The target is a cystatin domain-containing protein from Nicotiana attenuata.

Target sequence: MRIARSGTSITGSGMRARLGFDISVHPGASFMASIAQLRSYLKNPKEKQIYTELCNLVIGIFNSQNPKEYEFVEIVKVNASFAAGTWFYFTFQARDTDDAVKIFQALVWDGINGTRKVEFCRLKKFIK

Starting nanobody, numbered sequentially rather than by an antibody scheme: EVQLQASGGGLVQAGGSLRLSCAASRSLSDFVVMGWYRQAPGKQRELVASIDSEGDTNYPDSVKGRFAISRDNAENTVYLQMNSLKPEDTAVYYCNTLLPNAKRFWGQGTQVTVSS

Predicted starting complex, target first:
Amino acid sequence: MRIARSGTSITGSGMRARLGFDISVHPGASFMASIAQLRSYLKNPKEKQIYTELCNLVIGIFNSQNPKEYEFVEIVKVNASFAAGTWFYFTFQARDTDDAVKIFQALVWDGINGTRKVEFCRLKKFIK
Amino acid sequence: EVQLQASGGGLVQAGGSLRLSCAASRSLSDFVVMGWYRQAPGKQRELVASIDSEGDTNYPDSVKGRFAISRDNAENTVYLQMNSLKPEDTAVYYCNTLLPNAKRFWGQGTQVTVSS
């Protein structure tokens, strides 16, 4: 399986990605497929294991591109948009080497053909 | 399920060069990212170089311009070319890899010692 890191579709624009992490989507904006928050994994250990694996993949890639190491802690929120696969908008906690817990946001494609693509992973700073 | 064998370490004088090799037990195309880390006595292990499946590389500022990571898919081997070596580059160097299932595998370390 090959994981592509193409961020060209989202480069320079954080607003659409932020709306995908926040489900306050304007009601009259589009008749396209909506983004929905997923909660079923809270009762389904196999589903949670899959999302945890995806978050661990994200943080593993993030660590290979940054000087600071992070370890996954827990999922905060999962939003999704369904197509010929799933766009996941993960919000999750990870701990740095100083034992500080930070919030991360990641956009991940999980295709029906087994292809996984991490579009980006970022620290959720200065949002509040 | 991945075995990594690092080699190429040794003693070199400051200003010299070394090339480290990391032979993998399976195709490099199976890996999301491959990397080199180092750990000096009394310090935390740090990333030295990484290369992903697209060929994109990353380096910390401390080695940028002096070190180069590359791969040979036919030999299932990842290299670290280290030039303009300094005494502060003295450390045990480790290679590792990340698989799509988020598992990470480490090779045994190879000692690099840079004398003044």

Every structure and change in binding described here is a model's prediction, presumably a fair guess, and none has been measured.

What do V32I and S53V do to the starting binder, whose V32 in CDR1 rests against target I3, L57 and I61, and whose S53 in CDR2 grazes I3?

Computed binding goes down sharply, so the start remains the reference, the best design so far. The variant has no reliable placement on the target. Isoleucine may crowd a snug hydrophobic contact, although either substitution could be responsible.

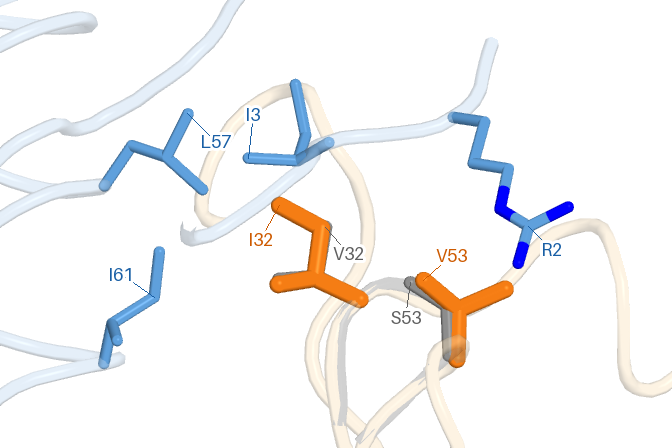
V32I and S53V are overlaid on the reference pose near target R2, I3, L57 and I61, with old side chains gray, new ones orange and target residues blue. Only one of the repeated predictions is pictured each time, with dashes for its possible hydrogen bonds; the description keeps to bonds found in a majority of the models.

Binder N58 in CDR2 lies against target Q65, and A102 in CDR3 against target N56 and L57. How does a design with N58S and A102L fare?

There is a large drop in computed binding, and the model cannot place the binder with confidence. Serine may be too short to reach Q65, or leucine too large to fit beside the target helix.

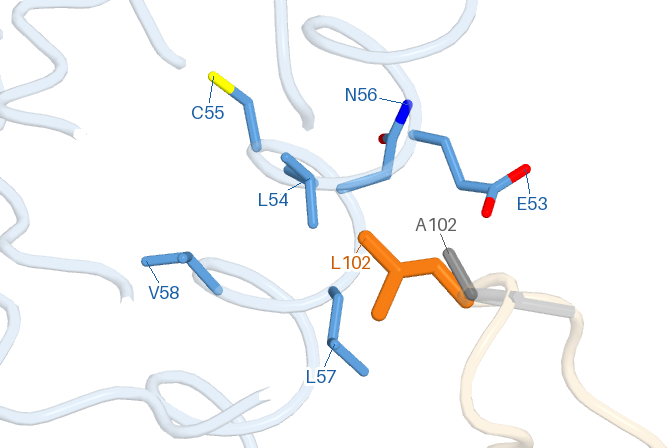
A102L is overlaid on the reference pose beside target E53 through V58.

What follows from D52Q and S53A in CDR2, where D52 only brushes target R5 and S53 only brushes target I3?

Computed binding holds about level, and the reference is unchanged. Q52 skims target M1, R2, I61 and Q65, A53 has no lasting partner, and binder V33 loses its contact with target S64. Trading one set of marginal contacts for another probably achieves little.

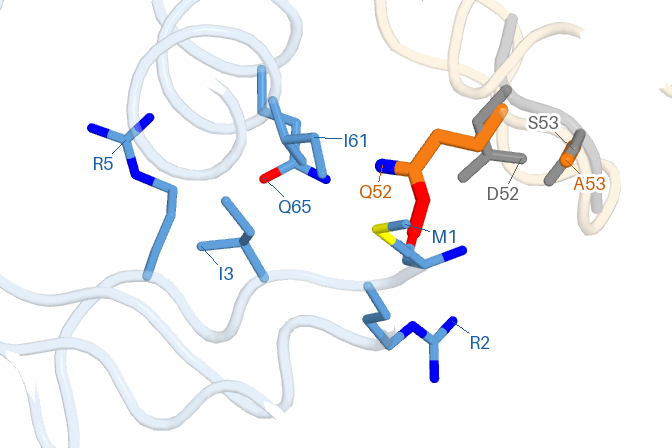
D52Q and S53A appear with target M1, R2, I3, R5, I61 and Q65.

Binder V33 in CDR1 sits against target S64, while A102 meets target N56 and L57. What happens with V33S and A102Y?

Computed binding falls steeply, leaving no trustworthy arrangement to inspect. A tyrosine ring may not fit where a methyl group did, and serine may give up useful packing on S64.

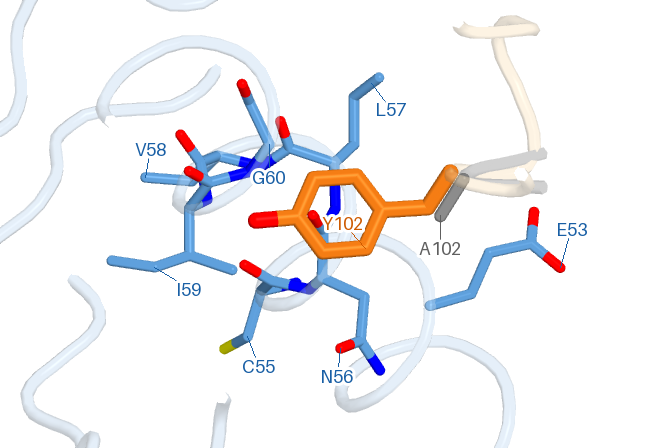
A102Y is superimposed on the reference pose near target E53 and C55 through G60.

What about S50H with P100G? S50 in CDR2 nestles against target S64 and hydrogen-bonds to its backbone. P100 in CDR3 touches target M1 and uses its own backbone to hydrogen-bond with target R116.

The pair sends computed binding far down, and no dependable complex emerges. Histidine is probably too bulky to reproduce serine's close hydrogen bond, while glycine could loosen the loop.

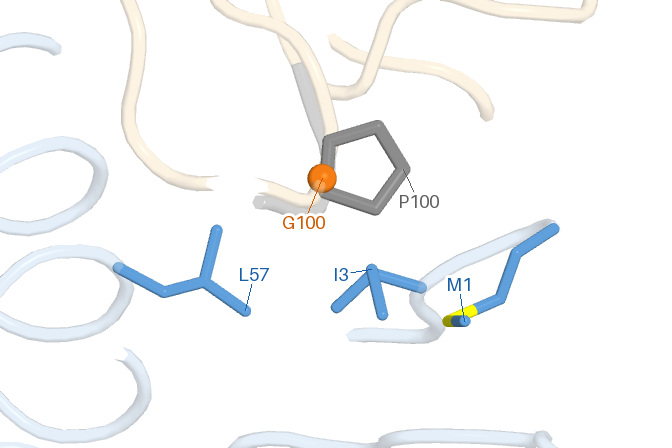
P100G is overlaid on the reference pose with target M1, I3 and L57.

How does CDR3 respond to P100I and A102V, given that P100 contacts target M1 and R116, and A102 contacts target N56 and L57?

Computed binding goes down a long way, with the binder's position uncertain. Both new side chains branch close to the backbone, which may be awkward where a loop presses against a helix.

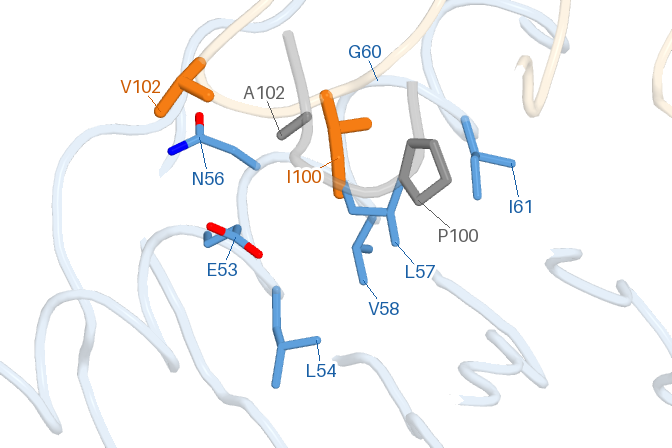
P100I and A102V are set on the reference pose near target E53, N56, L57, G60 and I61.

Binder D52 and S53 make only glancing contact with target R5 and I3, respectively. What is the effect of D52E with S53A?

Computed binding goes up, and this design becomes the reference. E52 hydrogen-bonds to target Q65, while A53 makes no consistent contact. The earlier D52Q design also carried S53A, so the difference between the two lies in glutamate versus glutamine. At equal length, a carboxylate may be the better acceptor for the Q65 amide.

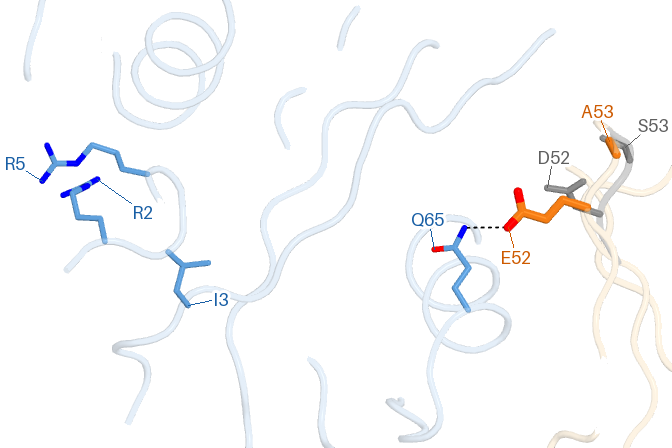
D52E and S53A are shown with target R2, I3, R5 and Q65.

In this reference, the backbone of binder P100 bonds to target R116, and R104 in CDR3 just reaches target G60. What do P100V and R104F bring?

They bring a steep fall in computed binding and no credible docked structure. Phenylalanine cannot make arginine's polar interactions, and valine lacks proline's restraint on the loop; either loss might matter.

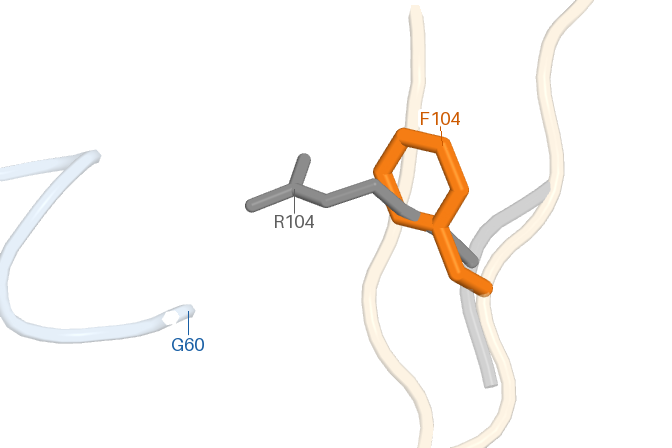
R104F is overlaid on the reference pose beside target G60.

What if P100V is paired with V32L, changing both the binder residue that bonds to target R116 and one that leans on target L57 and I61?

Computed binding is again far lower, and the new contacts cannot be read reliably. Leucine may be the wrong shape for this hydrophobic patch, but P100V, shared with the previous design, is just as plausible a cause.

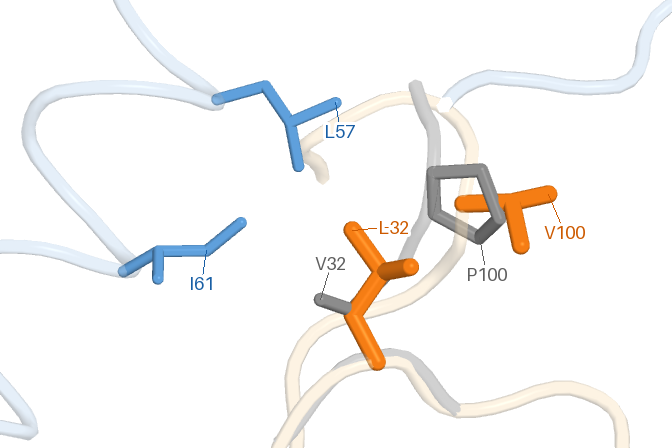
V32L and P100V are superimposed on the reference pose with target L57 and I61.

Binder E52 hydrogen-bonds to target Q65, and binder N58 rests on the same residue. Where do E52D and N58Y take the design?

Up goes computed binding, and both substitutions are carried forward. The restored D52 only grazes Q65, but Y58 spreads across target Q65 and N66, and binder framework residue R45 gains a salt bridge to target E69. The broad ring, lying against two amide-bearing residues, probably helps outweigh the lost hydrogen bond.

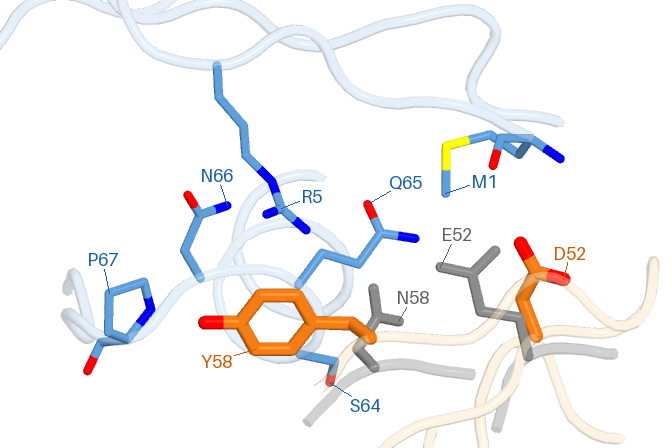
N58Y and E52D appear with target M1, R5 and S64 through P67.

Binder R104 now hydrogen-bonds to target S64 and the backbone of target G60, and binder V33 also touches S64. What comes of V33Y and R104H?

Computed binding drops heavily, and the model finds no convincing fit. Histidine probably lacks the reach for arginine's hydrogen bonds, and tyrosine may overfill the space around S64.

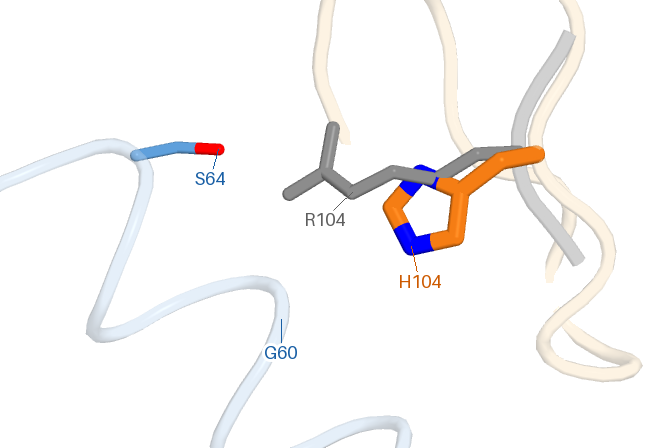
R104H is overlaid on the reference pose near target G60 and S64.

What results from Y58V and L98F, when binder Y58 covers target Q65 and N66, and L98 in CDR3 fits against target L57, G60 and I61?

The result is a large decrease in computed binding, with no well-defined complex. Valine would cover less surface than tyrosine. G60, having no side chain, probably leaves a shallow hollow in the helix that suits leucine better than a rigid ring.

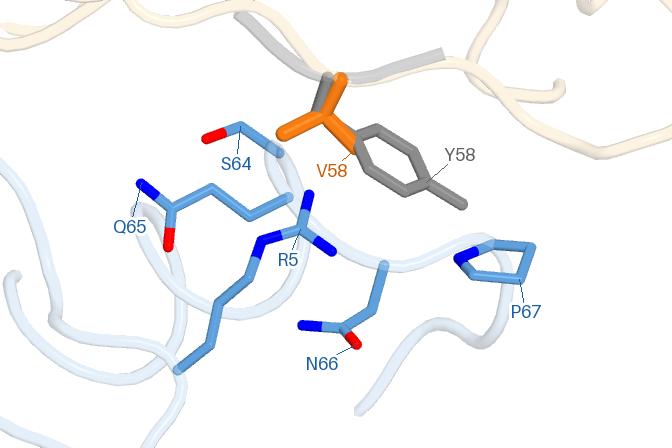
Y58V is shown with target R5 and S64 through P67.

How do Y58N and P100Y compare with the reference, in which Y58 lies on target Q65 and N66 and the P100 backbone bonds to target R116?

Computed binding goes down, though less drastically than in the previous design. N58 contacts only Q65, and the salt bridge from binder R45 to target E69 disappears. Y100 keeps the backbone bond and adds packing against R116, so losing the ring at position 58 seems the likelier cause.

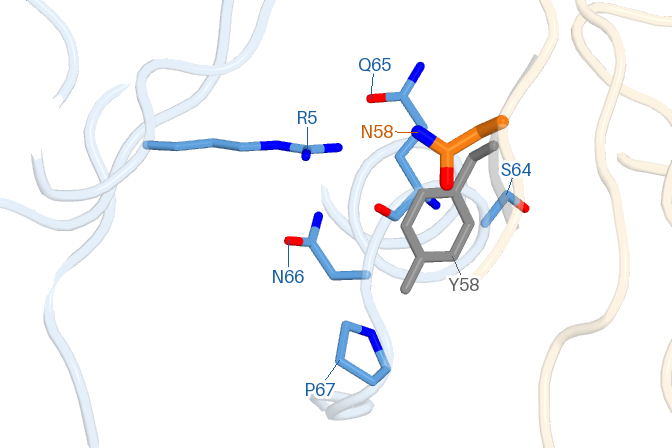
Y58N is shown with target R5 and S64 through P67.

Binder V32 touches target L57 and I61, and binder A102 now meets target E53, N56 and L57. What do V32F and A102P do?

They lower computed binding greatly, and the binder's placement becomes unreliable. Phenylalanine may be too big for the patch, while proline removes a backbone NH and could bend CDR3 away from the helix.

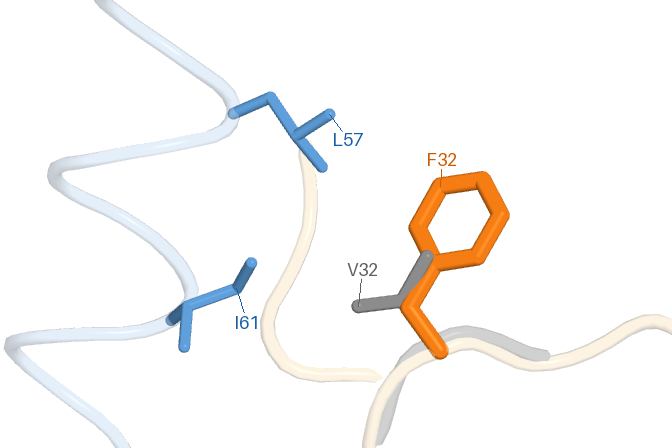
V32F is set on the reference pose beside target L57 and I61.

What happens with E54D and L98R? E54 in CDR2 has only faint contact with target M1 and K117, and binder L98 sits against target L57, G60 and I61.

Computed binding plunges, with no believable bound arrangement. Putting a charge into a hydrophobic contact is the more likely problem, although the shortening at position 54 is not tested separately.

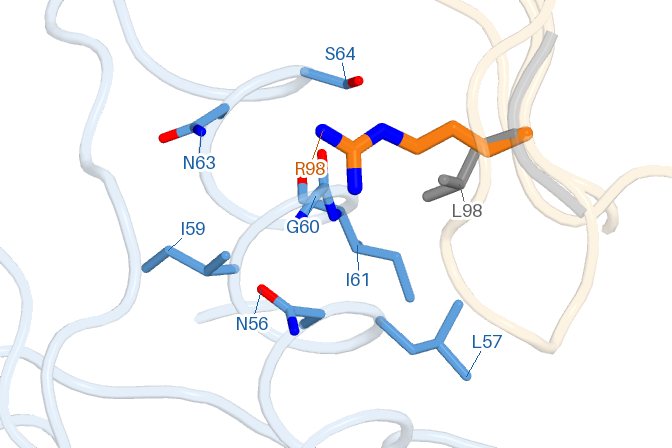
L98R is overlaid on the reference pose among target N56, L57, I59, G60, I61, N63 and S64.

Binder P100 bonds through its backbone to target R116, and A102 lies against target E53, N56 and L57. How does a design with P100S and A102G fare?

Computed binding rises, making this the new reference. S100 keeps the bond to R116, and G102 only skims alanine's three partners. Binder framework residue Q44 gains a hydrogen bond to target T97. Binder R104 gives up its bond to target G60 and replaces binder R45 in a salt bridge with target E69. A smaller, more flexible loop may let the whole binder settle differently, though neither substitution can be credited alone.

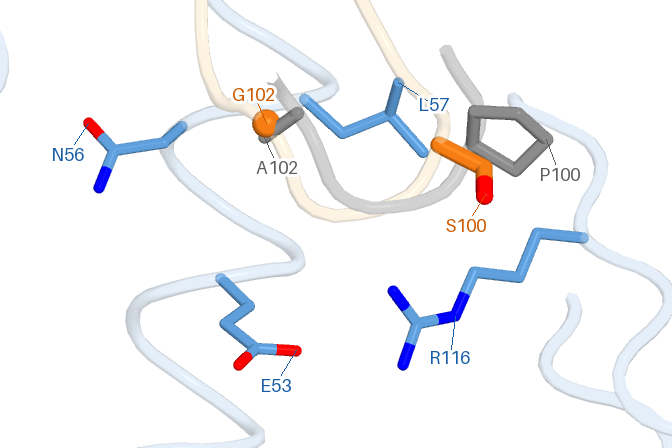
A102G and P100S appear with target E53, N56, L57 and R116.

What is the effect of S50D and I51L in CDR2, where S50 touches target S64 and bonds to its backbone, and I51 has no regular target contact?

Computed binding goes far down, and no reliable complex is predicted. If serine donates its hydrogen bond to a backbone carbonyl, a negatively charged aspartate could not take over that role. I51L might also disturb the binder's own packing.

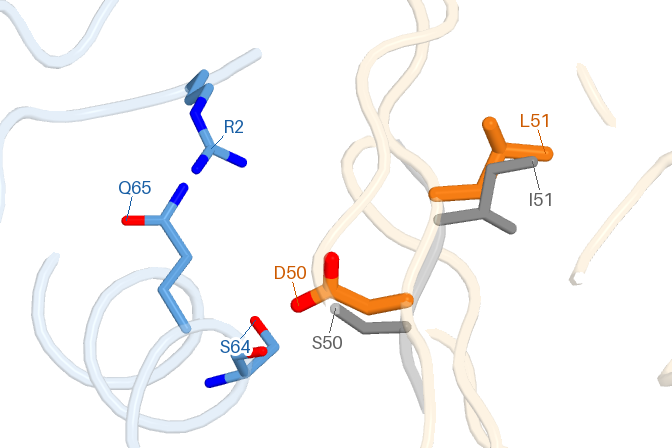
S50D and I51L are overlaid on the reference pose near target R2, S64 and Q65.

Binder D56 in CDR2 rests against target R2, and N101 in CDR3 lightly touches target E53 and R116. What follows from D56G and N101S?

Computed binding is essentially unchanged, and the reference stays. G56 has no stable target contact, while S101 keeps the same light touches. The contact between D56 and R2 therefore seems to contribute little.

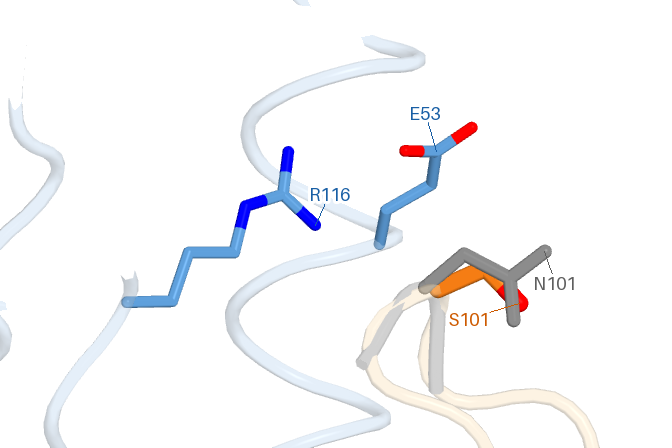
N101S is shown with target E53 and R116.

The best design overall is the one that introduced P100S and A102G, and it also carries S53A and N58Y. Its computed binding is far above that of the start, and its predicted interface is moderately confident.

Final sequence: EVQLQASGGGLVQAGGSLRLSCAASRSLSDFVVMGWYRQAPGKQRELVASIDAEGDTYYPDSVKGRFAISRDNAENTVYLQMNSLKPEDTAVYYCNTLLSNGKRFWGQGTQVTVSS

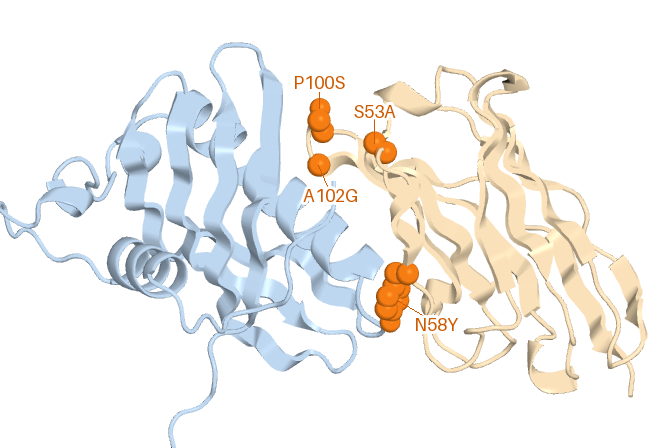
The final complex has the target in pale blue and the binder in pale orange, with side chains that differ from the start as orange spheres.

The predictions favor a binder that covers the target's helical surface from L57 to Q65 with modestly sized side chains. Binder V32 and L98 supply aliphatic packing on target L57 and I61. Binder V33, L47 and S50 surround target S64, with the small, polar S50 bonding to its backbone. Next to this core, tyrosine is favored at binder position 58, where it spans target Q65 and N66.

In CDR3, the predictions favor serine at 100 together with glycine at 102, keeping the backbone bond to target R116, and a long, positive arginine at 104 that reaches target E69. Framework Q44 adds a hydrogen bond to target T97. Binder positions 52, 53, 56 and 101 appear more tolerant, even though D52 ends up in a salt bridge with target R2.

The predictions argue against extra bulk at binder positions 32, 33, 50 and 102, a charge or ring at 50 or 98, short replacements at 58, and removal of R104. Because the substitutions came in pairs, these warnings are patterns across designs rather than verdicts on single residues.